# Acyl Carrier Protein and a Nanobody: Reading an Interface One Mutation at a Time

The target is acyl carrier protein.

Target sequence: MSDIADRVKNIVVEHLGVDADKVVEGASFIDDLGADSLDTVELVMAFEEEFGVEIPDDAAEKILTVKDAVSFLEESAS

Starting nanobody, numbered sequentially along the chain: QVQLVESGGGLVQAGGSLRLSCAVSGRTDSIKRIGWFRQAPGKEREFVATILVRFDRPLYADSVKGRFTISRDTAKNMVFLQMNSLKIEDTALYYCAVKLRGVPGYGDPARSTYYWGQGTQVTVSS

Computed backbone of the complex, before any changes:
């Protein structure tokens, strides 16, 4: 389990108020974790803040699952 | 529990301006988002504008970008919607809404669990 994956999970738990048990890599923010589309905008901003990166709008549109977020951030860190 | 009271609605000619106000009381320390939705007769309630409280950053629906400005006075627990260049299609009942942290949504922001005011009517005439 990567440090990035742990930090993403913590952000999702904090922002969506879901049980950590539900924040698995295949979980959809909207379908599985109860996010609305404004929540996903907030999550992207929280990721940008935590990791010190900019996530362009076209990349943000593809971040639909926990795995999508982790994969993007791992690529951005390399 | 959160209570919301809207004011400032009215009748205005197309091209005109109105400023809506929302007084927020109750448990305000857990607010995740505060903003405005609207519902025209026979239509579903739709998102207008919100402030993302953690980031102090506004978001707007595409239909109102450049015409509406959301702001807040945190000390007074007030939220405002300045509506400029009003169009006939802006006619609707405007609701102030608060989403608390830890409350799940359901994809469409207008269908998320919010605390709602009773609404203030905005009518734009030609």

Every structure and every outcome below is a computed prediction; no binding was measured in an assay.

## 1. K32L, F55D and G102A

Q: Three mutations arrive together: K to L at position 32 in CDR1, F to D at position 55 in CDR2, and G to A at position 102 in CDR3. In the starting design, K32 forms salt bridges with the target's D39 and E42 and hydrogen-bonds to the backbone of H15. F55 packs against H15, E42, M45 and A46, while G102 only grazes G17. Is there any binding benefit from this set?

A: None; it's a predicted liability, and the starting design remains the working design. The model gives no reliable placement for any of the three new side chains. A likely reason is that the set removes a positive charge near acidic residues and puts a negative one where an aromatic ring sat. The mutations come together, so the blame can't be divided.

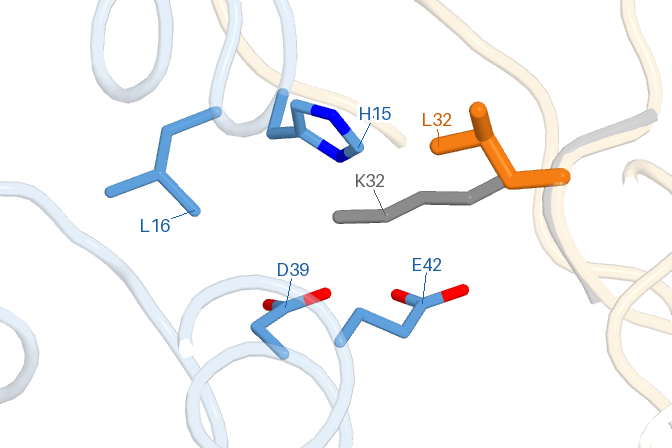
Close-up of K32L laid onto the earlier design's pose, with the old side chain in gray, the new one in orange, and target residues H15, L16, D39 and E42 in blue. Only one of the repeated predictions is pictured each time, with dashes for its possible hydrogen bonds; a bond that most other predictions lack is treated as absent in the text.

## 2. L52F

Q: L to F at position 52 changes one CDR2 side chain. L52 packs against the target's E42 and M45. With this mutation, is binding to the target tightened or loosened?

A: Tightened, by the model's estimate, so F52 joins the working design. The new ring still packs against E42 and M45 and now reaches L38 and V41 as well. Nearby, the binder's F55 gains a contact with E49, while R33 no longer packs against E42. The probable reason is size: phenylalanine offers more nonpolar surface than leucine to a largely greasy patch.

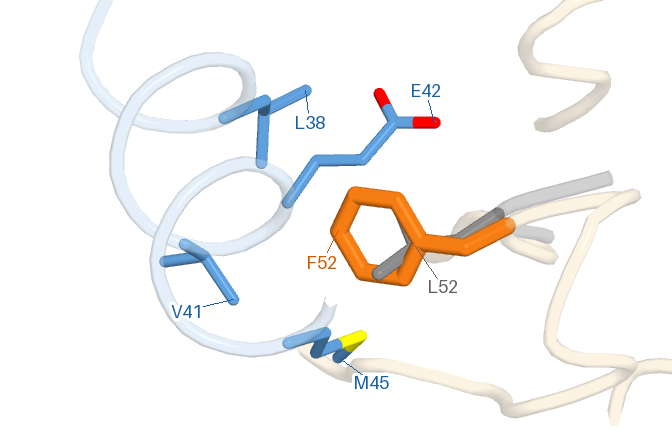
Close-up of L52F with target residues L38, V41, E42 and M45.

## 3. R54K

Q: R to K at position 54 swaps one positively charged CDR2 side chain for another. In the working design, R54 forms salt bridges with E14 and E49, which lie on two different helices of the target. Does the variant retain less affinity for the target than the working design?

A: No, it is predicted to retain about the same, and R54 stays for now. K54 keeps the salt bridge with E14 but loses the one with E49. Presumably the preserved positive charge matters more here than the second partner.

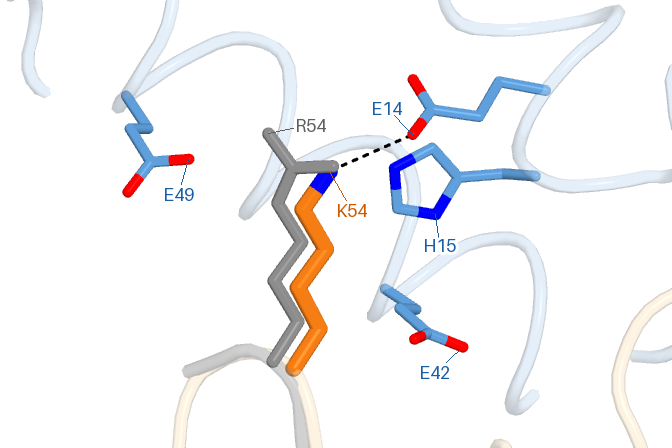
Close-up of R54K with target residues E14, H15, E42 and E49.

## 4. R57K

Q: R to K at position 57 is another like-for-like charge swap in CDR2. R57 packs against the target's M45, using the carbon-rich stretch of its side chain. Choose one label: beneficial, detrimental or neutral.

A: Neutral, as predicted, and the working design is unchanged. K57 packs against M45 just as R57 does. Lysine also has a flexible carbon chain ending in a positive charge, which probably explains why the exchange costs nothing noticeable.

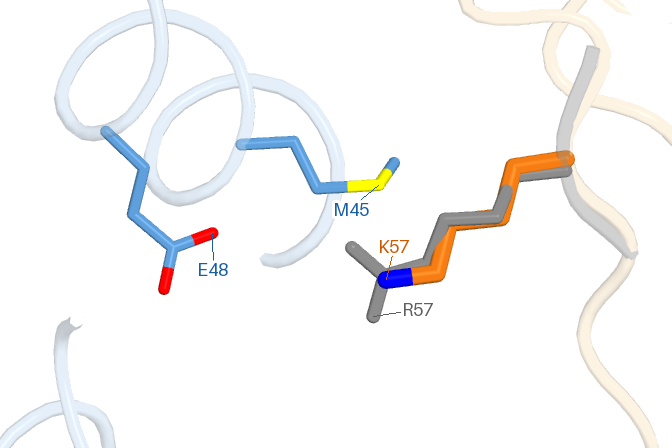
Close-up of R57K with target residues M45 and E48.

## 5. R33K

Q: R to K at position 33 falls in CDR1. R33 forms salt bridges with D36, D39 and E42 on the target and packs against L38. Does the mutation compromise binding?

A: No, predicted binding is intact, though not improved, so R33 stays. K33 still packs against L38 but keeps only the salt bridge with D39. The whole pose shifts a little: the binder's Y114 picks up a hydrogen bond to D36 as S112 gives one up. Keeping a positive charge and the contact with L38 may be enough to hold the balance.

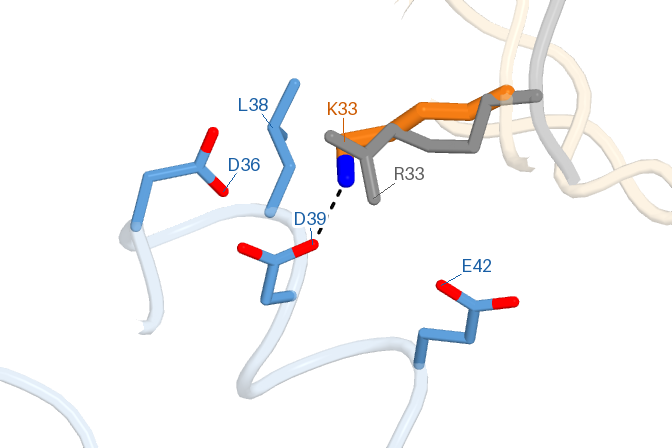
Close-up of R33K with target residues D36, L38, D39 and E42.

## 6. K32R, F52L and R54K

Q: This variant combines K to R at position 32, F to L at position 52, and R to K at position 54. K32 bridges D39 and E42, hydrogen-bonds to the backbone of H15 and packs against E42. F52 packs against L38, V41, E42 and M45; R54 bridges E14 and E49. Any binding benefit?

A: No, a predicted loss, and none of the three is carried forward. R32 keeps the polar contacts of K32 but not its packing. L52 falls back to E42 and M45, K54 packs against H15 without a salt bridge, and F55 loses E49. The smaller side chain at 52 is a likely contributor, since the reverse change helped in trial 2 and R54K alone was neutral. K32R has not been tested alone, so its share stays open.

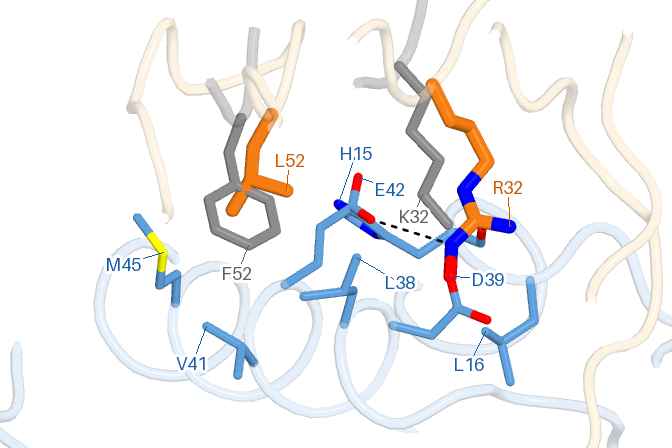
Close-up of K32R and F52L with target residues H15, L16, L38, D39, V41, E42 and M45.

## 7. F52L, P58I and P104Y

Q: F to L at position 52 returns, now with P to I at position 58 in CDR2 and P to Y at position 104 in CDR3. F52 packs against L38, V41, E42 and M45, while neither proline has a steady contact with the target. Is binding tightened or loosened?

A: Seemingly neither, according to the prediction, and the working design keeps F52 and both prolines. L52 again loses L38 and V41. I58 touches nothing steadily, and Y104 just brushes V18 and D19. The pose shifts: R33 now packs against E42, but K32 loses its hydrogen bond to H15, F55 loses E49 and S112 loses D36. The other two mutations may offset the cost of L52, but the contacts don't settle it.

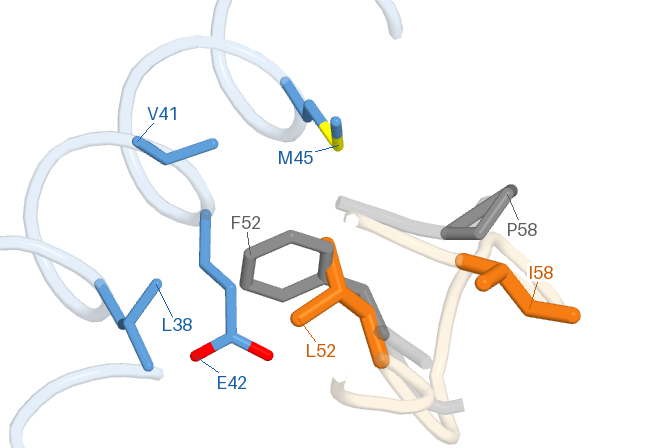
Close-up of F52L and P58I with target residues L38, V41, E42 and M45.

## 8. K32Y, R33L, L59V and K99T

Q: Four mutations come at once: K to Y at position 32 and R to L at 33 in CDR1, L to V at 59 in CDR2, and K to T at 99 in CDR3. K32 bridges D39 and E42, R33 bridges D36, D39 and E42, and K99 bridges D39. L59 packs against V41. Does this variant retain less affinity than the working design?

A: Yes, far less, by prediction, and all four are dropped. The model finds no dependable position for any of the new side chains. The set strips three positive charges from a region facing the target's acidic D36, D39 and E42, which is the likeliest cause. How much each mutation contributes can't be told.

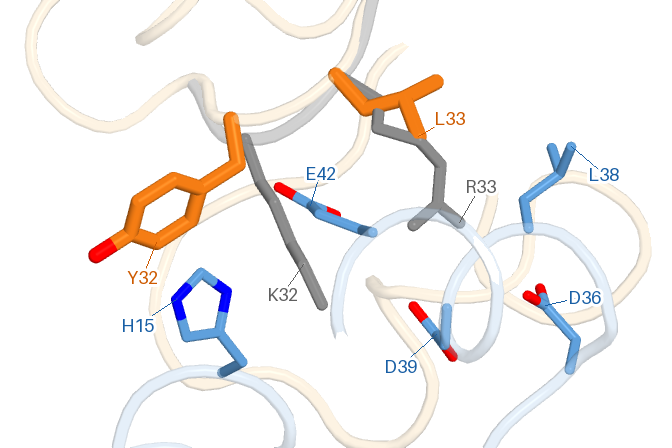
Close-up of K32Y and R33L laid onto the earlier design's pose, with target residues H15, D36, L38, D39 and E42.

## 9. F52S, R57S and S112W

Q: Here F to S at position 52 and R to S at position 57 shrink two CDR2 side chains, while S to W at position 112 enlarges one in CDR3. F52 packs against L38, V41, E42 and M45, R57 packs against M45, and S112 hydrogen-bonds to D36. Beneficial, detrimental or neutral?

A: Detrimental, with a large predicted loss, so the working design stands. None of the new residues settles into a trustworthy pose. Serine is small and polar, so two serines probably give up much of the packing around M45. The bulky tryptophan may add to the trouble, but this variant can't separate the effects.

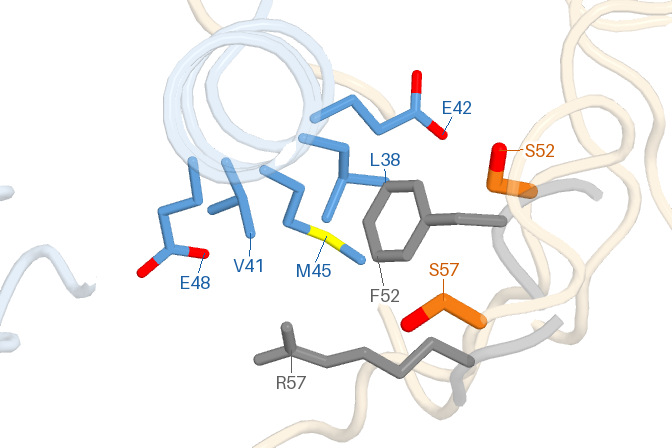
Close-up of F52S and R57S with target residues L38, V41, E42, M45 and E48.

## 10. F55K

Q: F to K at position 55 stands alone, so its effect can be read directly. F55, in CDR2, packs against H15, E42, M45, A46 and E49, a broad stretch of the target. Does putting a lysine there compromise binding?

A: Yes, severely, in the prediction, and F55 stays. K55 does form a salt bridge with E48 and still packs against M45, but the other contacts go. R54 gains packing against A46, while L59 loses V41. It seems that one new charge pair, even on an acidic target, doesn't repay the loss of a large aromatic side chain here.

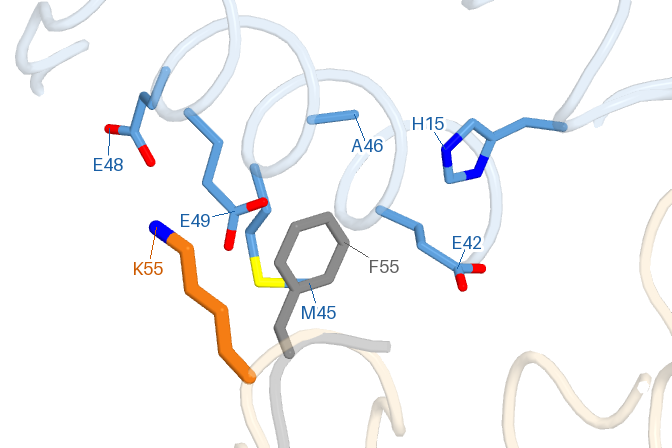
Close-up of F55K with target residues H15, E42, M45, A46, E48 and E49.

## 11. R33A, F52L, G105D and P109Y

Q: This set joins R to A at position 33, F to L at position 52, and two CDR3 mutations, G to D at 105 and P to Y at 109. R33 bridges D36, D39 and E42 and packs against L38. F52 packs against L38, V41, E42 and M45. G105 lightly touches G34 and A35, and P109 lightly touches D36. Any binding benefit?

A: None; the model predicts a much weaker binder, and the working design is kept. A33 scarcely meets L38, L52 loses V41, and D105 has no steady contact. Y109 does pack against V18, and Y114 gains a hydrogen bond to D36, but F47 loses L38 and S112 loses D36. Removing a positive charge and adding a negative one beside an acidic target is a plausible cause, though the four effects remain tangled.

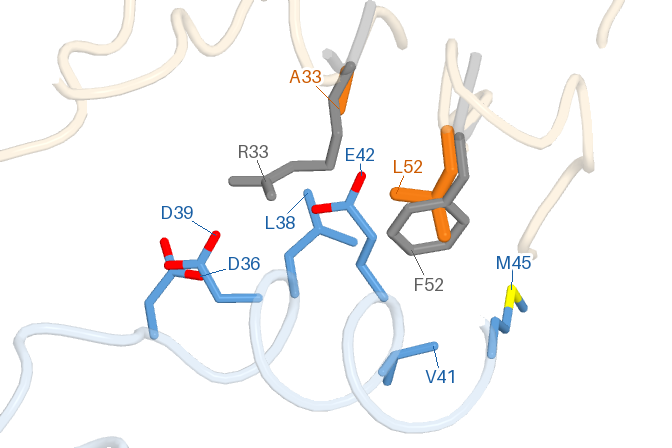
Close-up of R33A and F52L with target residues D36, L38, D39, V41, E42 and M45.

## 12. R54K, P58T, R101L and A110G

Q: R to K at position 54 comes back with P to T at 58 in CDR2, and R to L at 101 and A to G at 110 in CDR3. R54 bridges E14 and E49. The other three residues make no steady contact with the target. Is binding tightened or loosened?

A: Tightened, the prediction says, and all four mutations enter the working design. Yet the contacts don't explain the gain. K54 keeps E14 and loses E49, L101 only brushes E14, and T58 and G110 touch nothing steadily. The pose shifts, and S112 loses its hydrogen bond to D36. Since R54K alone was neutral in trial 3, the gain probably depends on the other mutations or on the combination.

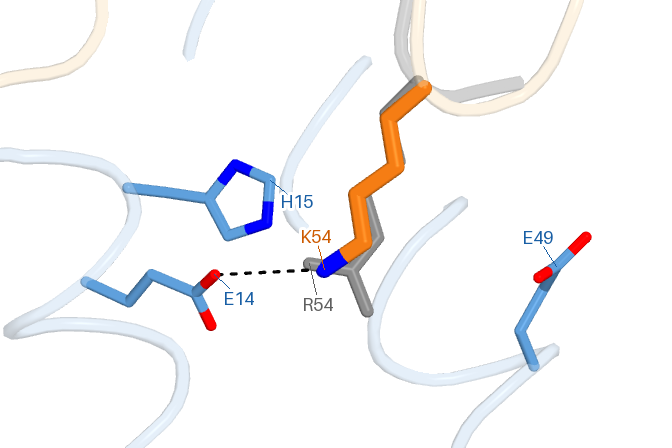
Close-up of R54K with target residues E14, H15 and E49.

## 13. T113Y

Q: T to Y at position 113 places a large aromatic side chain in CDR3, where T113 has no steady contact with the target. Does this variant retain less affinity than the working design?

A: Yes, it is predicted to retain less, so T113 stays. Y113 barely reaches L38, and the pose moves. F52 gains L38, K54 gains H15 and L101 gains G17, but K32 loses its salt bridge with D39 and its packing against E42, and R33 loses its salt bridge with E42. The bulk of tyrosine may be what disturbs those charged contacts.

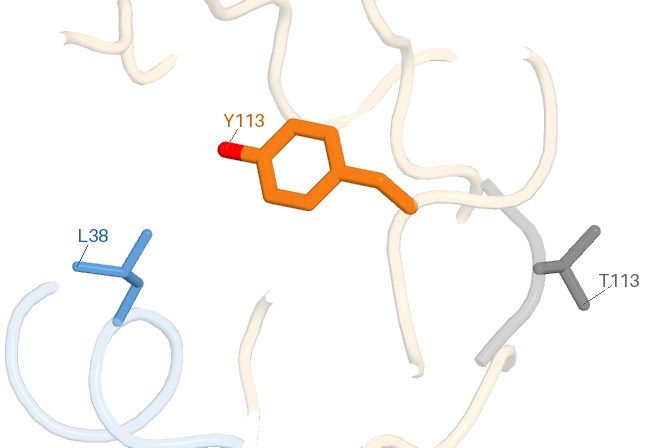
Close-up of T113Y, with the old binder laid onto the new pose, and target residue L38.

## 14. R33H, V53I and R111S

Q: Three mutations come together: R to H at position 33 in CDR1, V to I at 53 in CDR2, and R to S at 111 in CDR3. R33 bridges D36, D39 and E42 and packs against L38 and D39. V53 and R111 have no steady contact with the target. Beneficial, detrimental or neutral?

A: Beneficial, in the model's view, and all three are carried forward. H33 gives up the salt bridges but still packs against L38. I53 and S111 stay clear of the target. Elsewhere F52 gains L38, K54 gains H15, and Y114 packs against D36. Better packing around the site may outweigh the lost charge pairs, but no single mutation can claim the gain.

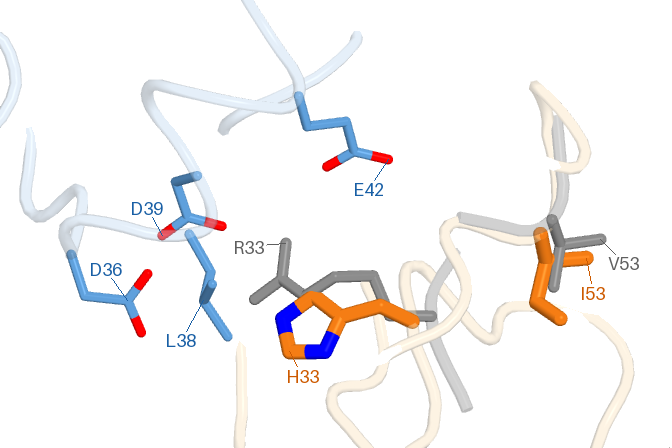
Close-up of R33H and V53I with target residues D36, L38, D39 and E42.

## 15. F55V

Q: F to V at position 55 keeps the CDR2 side chain nonpolar but makes it smaller. F55 packs against H15, E42, M45, A46 and E49. Does the mutation compromise binding?

A: Yes, predicted binding is weakened, and F55 remains. V55 holds on to M45 and A46 but loses H15, E42 and E49. The pose shifts, and K54 now packs against E14. Valine is nonpolar too, so the likely shortfall is size: it can't cover as much of the target as the ring does.

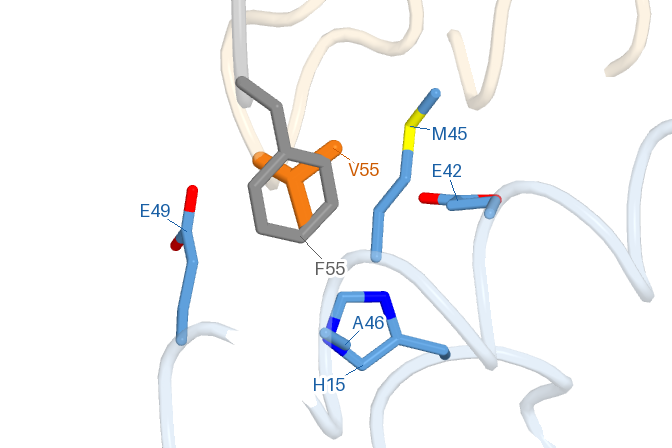
Close-up of F55V with target residues H15, E42, M45, A46 and E49.

## 16. L100E

Q: L to E at position 100 introduces a negative charge in CDR3. L100 has no steady contact with the target. Is there any binding benefit?

A: No benefit and no harm, as far as the prediction shows, so L100 stays. E100 makes no steady contact either. Being away from the target's surface probably explains why even a change of polarity and charge matters little.

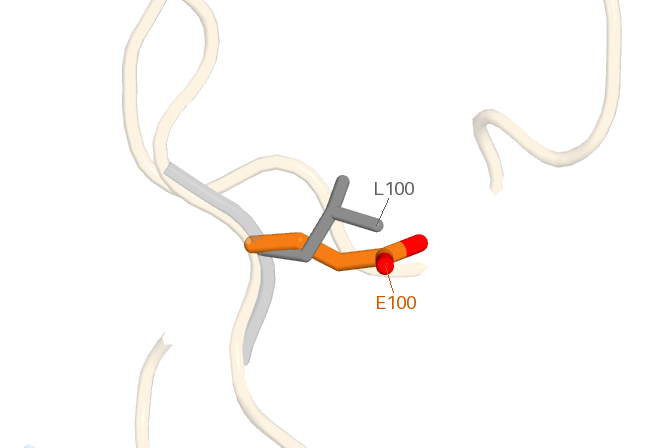
Close-up of L100E, with no target residue close enough to be drawn.

## 17. T113Y, in the current working design

Q: T to Y at position 113 is tried again, now with H33, I53 and S111 in place. T113 still has no steady contact with the target. Is binding tightened or loosened this time?

A: Seemingly neither; predicted affinity is about the same, and T113 is kept. Y113 finds no steady contact. The earlier loss at this position does not recur, so the effect of the tyrosine appears to depend on the residues around it.

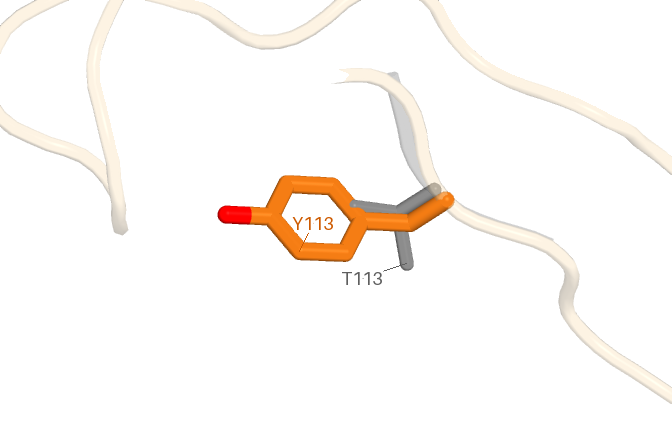
Close-up of T113Y, with no target residue close enough to be drawn.

## The overall best

The best design is the one reached in trial 14. It carries L52F, R54K, P58T, R101L, A110G, R33H, V53I and R111S, and is predicted to bind far better than the starting nanobody, with moderate confidence in its interface.

Final sequence: QVQLVESGGGLVQAGGSLRLSCAVSGRTDSIKHIGWFRQAPGKEREFVATIFIKFDRTLYADSVKGRFTISRDTAKNMVFLQMNSLKIEDTALYYCAVKLLGVPGYGDPGSSTYYWGQGTQVTVSS

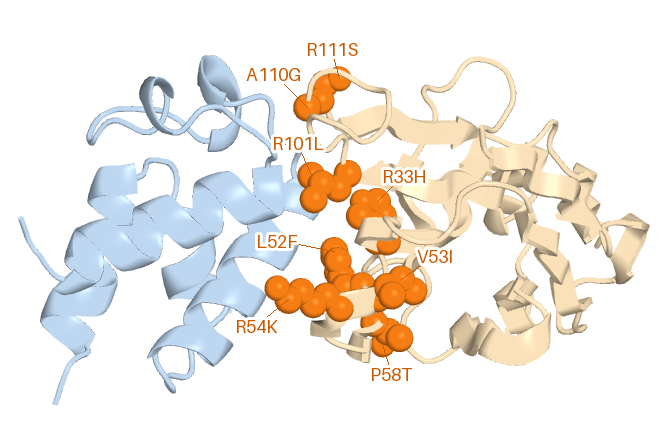
The whole final complex, with the target in pale blue, the binder in pale orange, and the side chains that differ from the start as orange spheres.

## What this target wants from a binder

The predictions favor a nonpolar core framed by positive charge. At the core, position 55 needs a large aromatic side chain: lysine and valine each weaken predicted binding on their own. Position 52 also favors phenylalanine, which spans L38, V41, E42 and M45. Leucine is weaker in the direct comparison, though one combination containing it breaks even.

Around that core, the target's acidic residues favor positive partners. K32 and K99 face D39 and its neighbors, and losing them along with R33 goes with a large predicted loss. Positions 54 and 57 accept either arginine or lysine. Position 33 is more forgiving: lysine is neutral, and histidine appears in the best design, so contact with L38 may matter as much as full charge.

What to avoid is a small or charged replacement for F55, serine at 52 and 57 together, and the removal of several positive charges at once. Added negative charge near the acidic surface is also suspect, though it was tested there only in combinations. Away from the surface, as at position 100, it seems harmless. Finally, some predicted gains came with mutations that barely touch the target, so residues outside the contact area deserve testing too, preferably one at a time.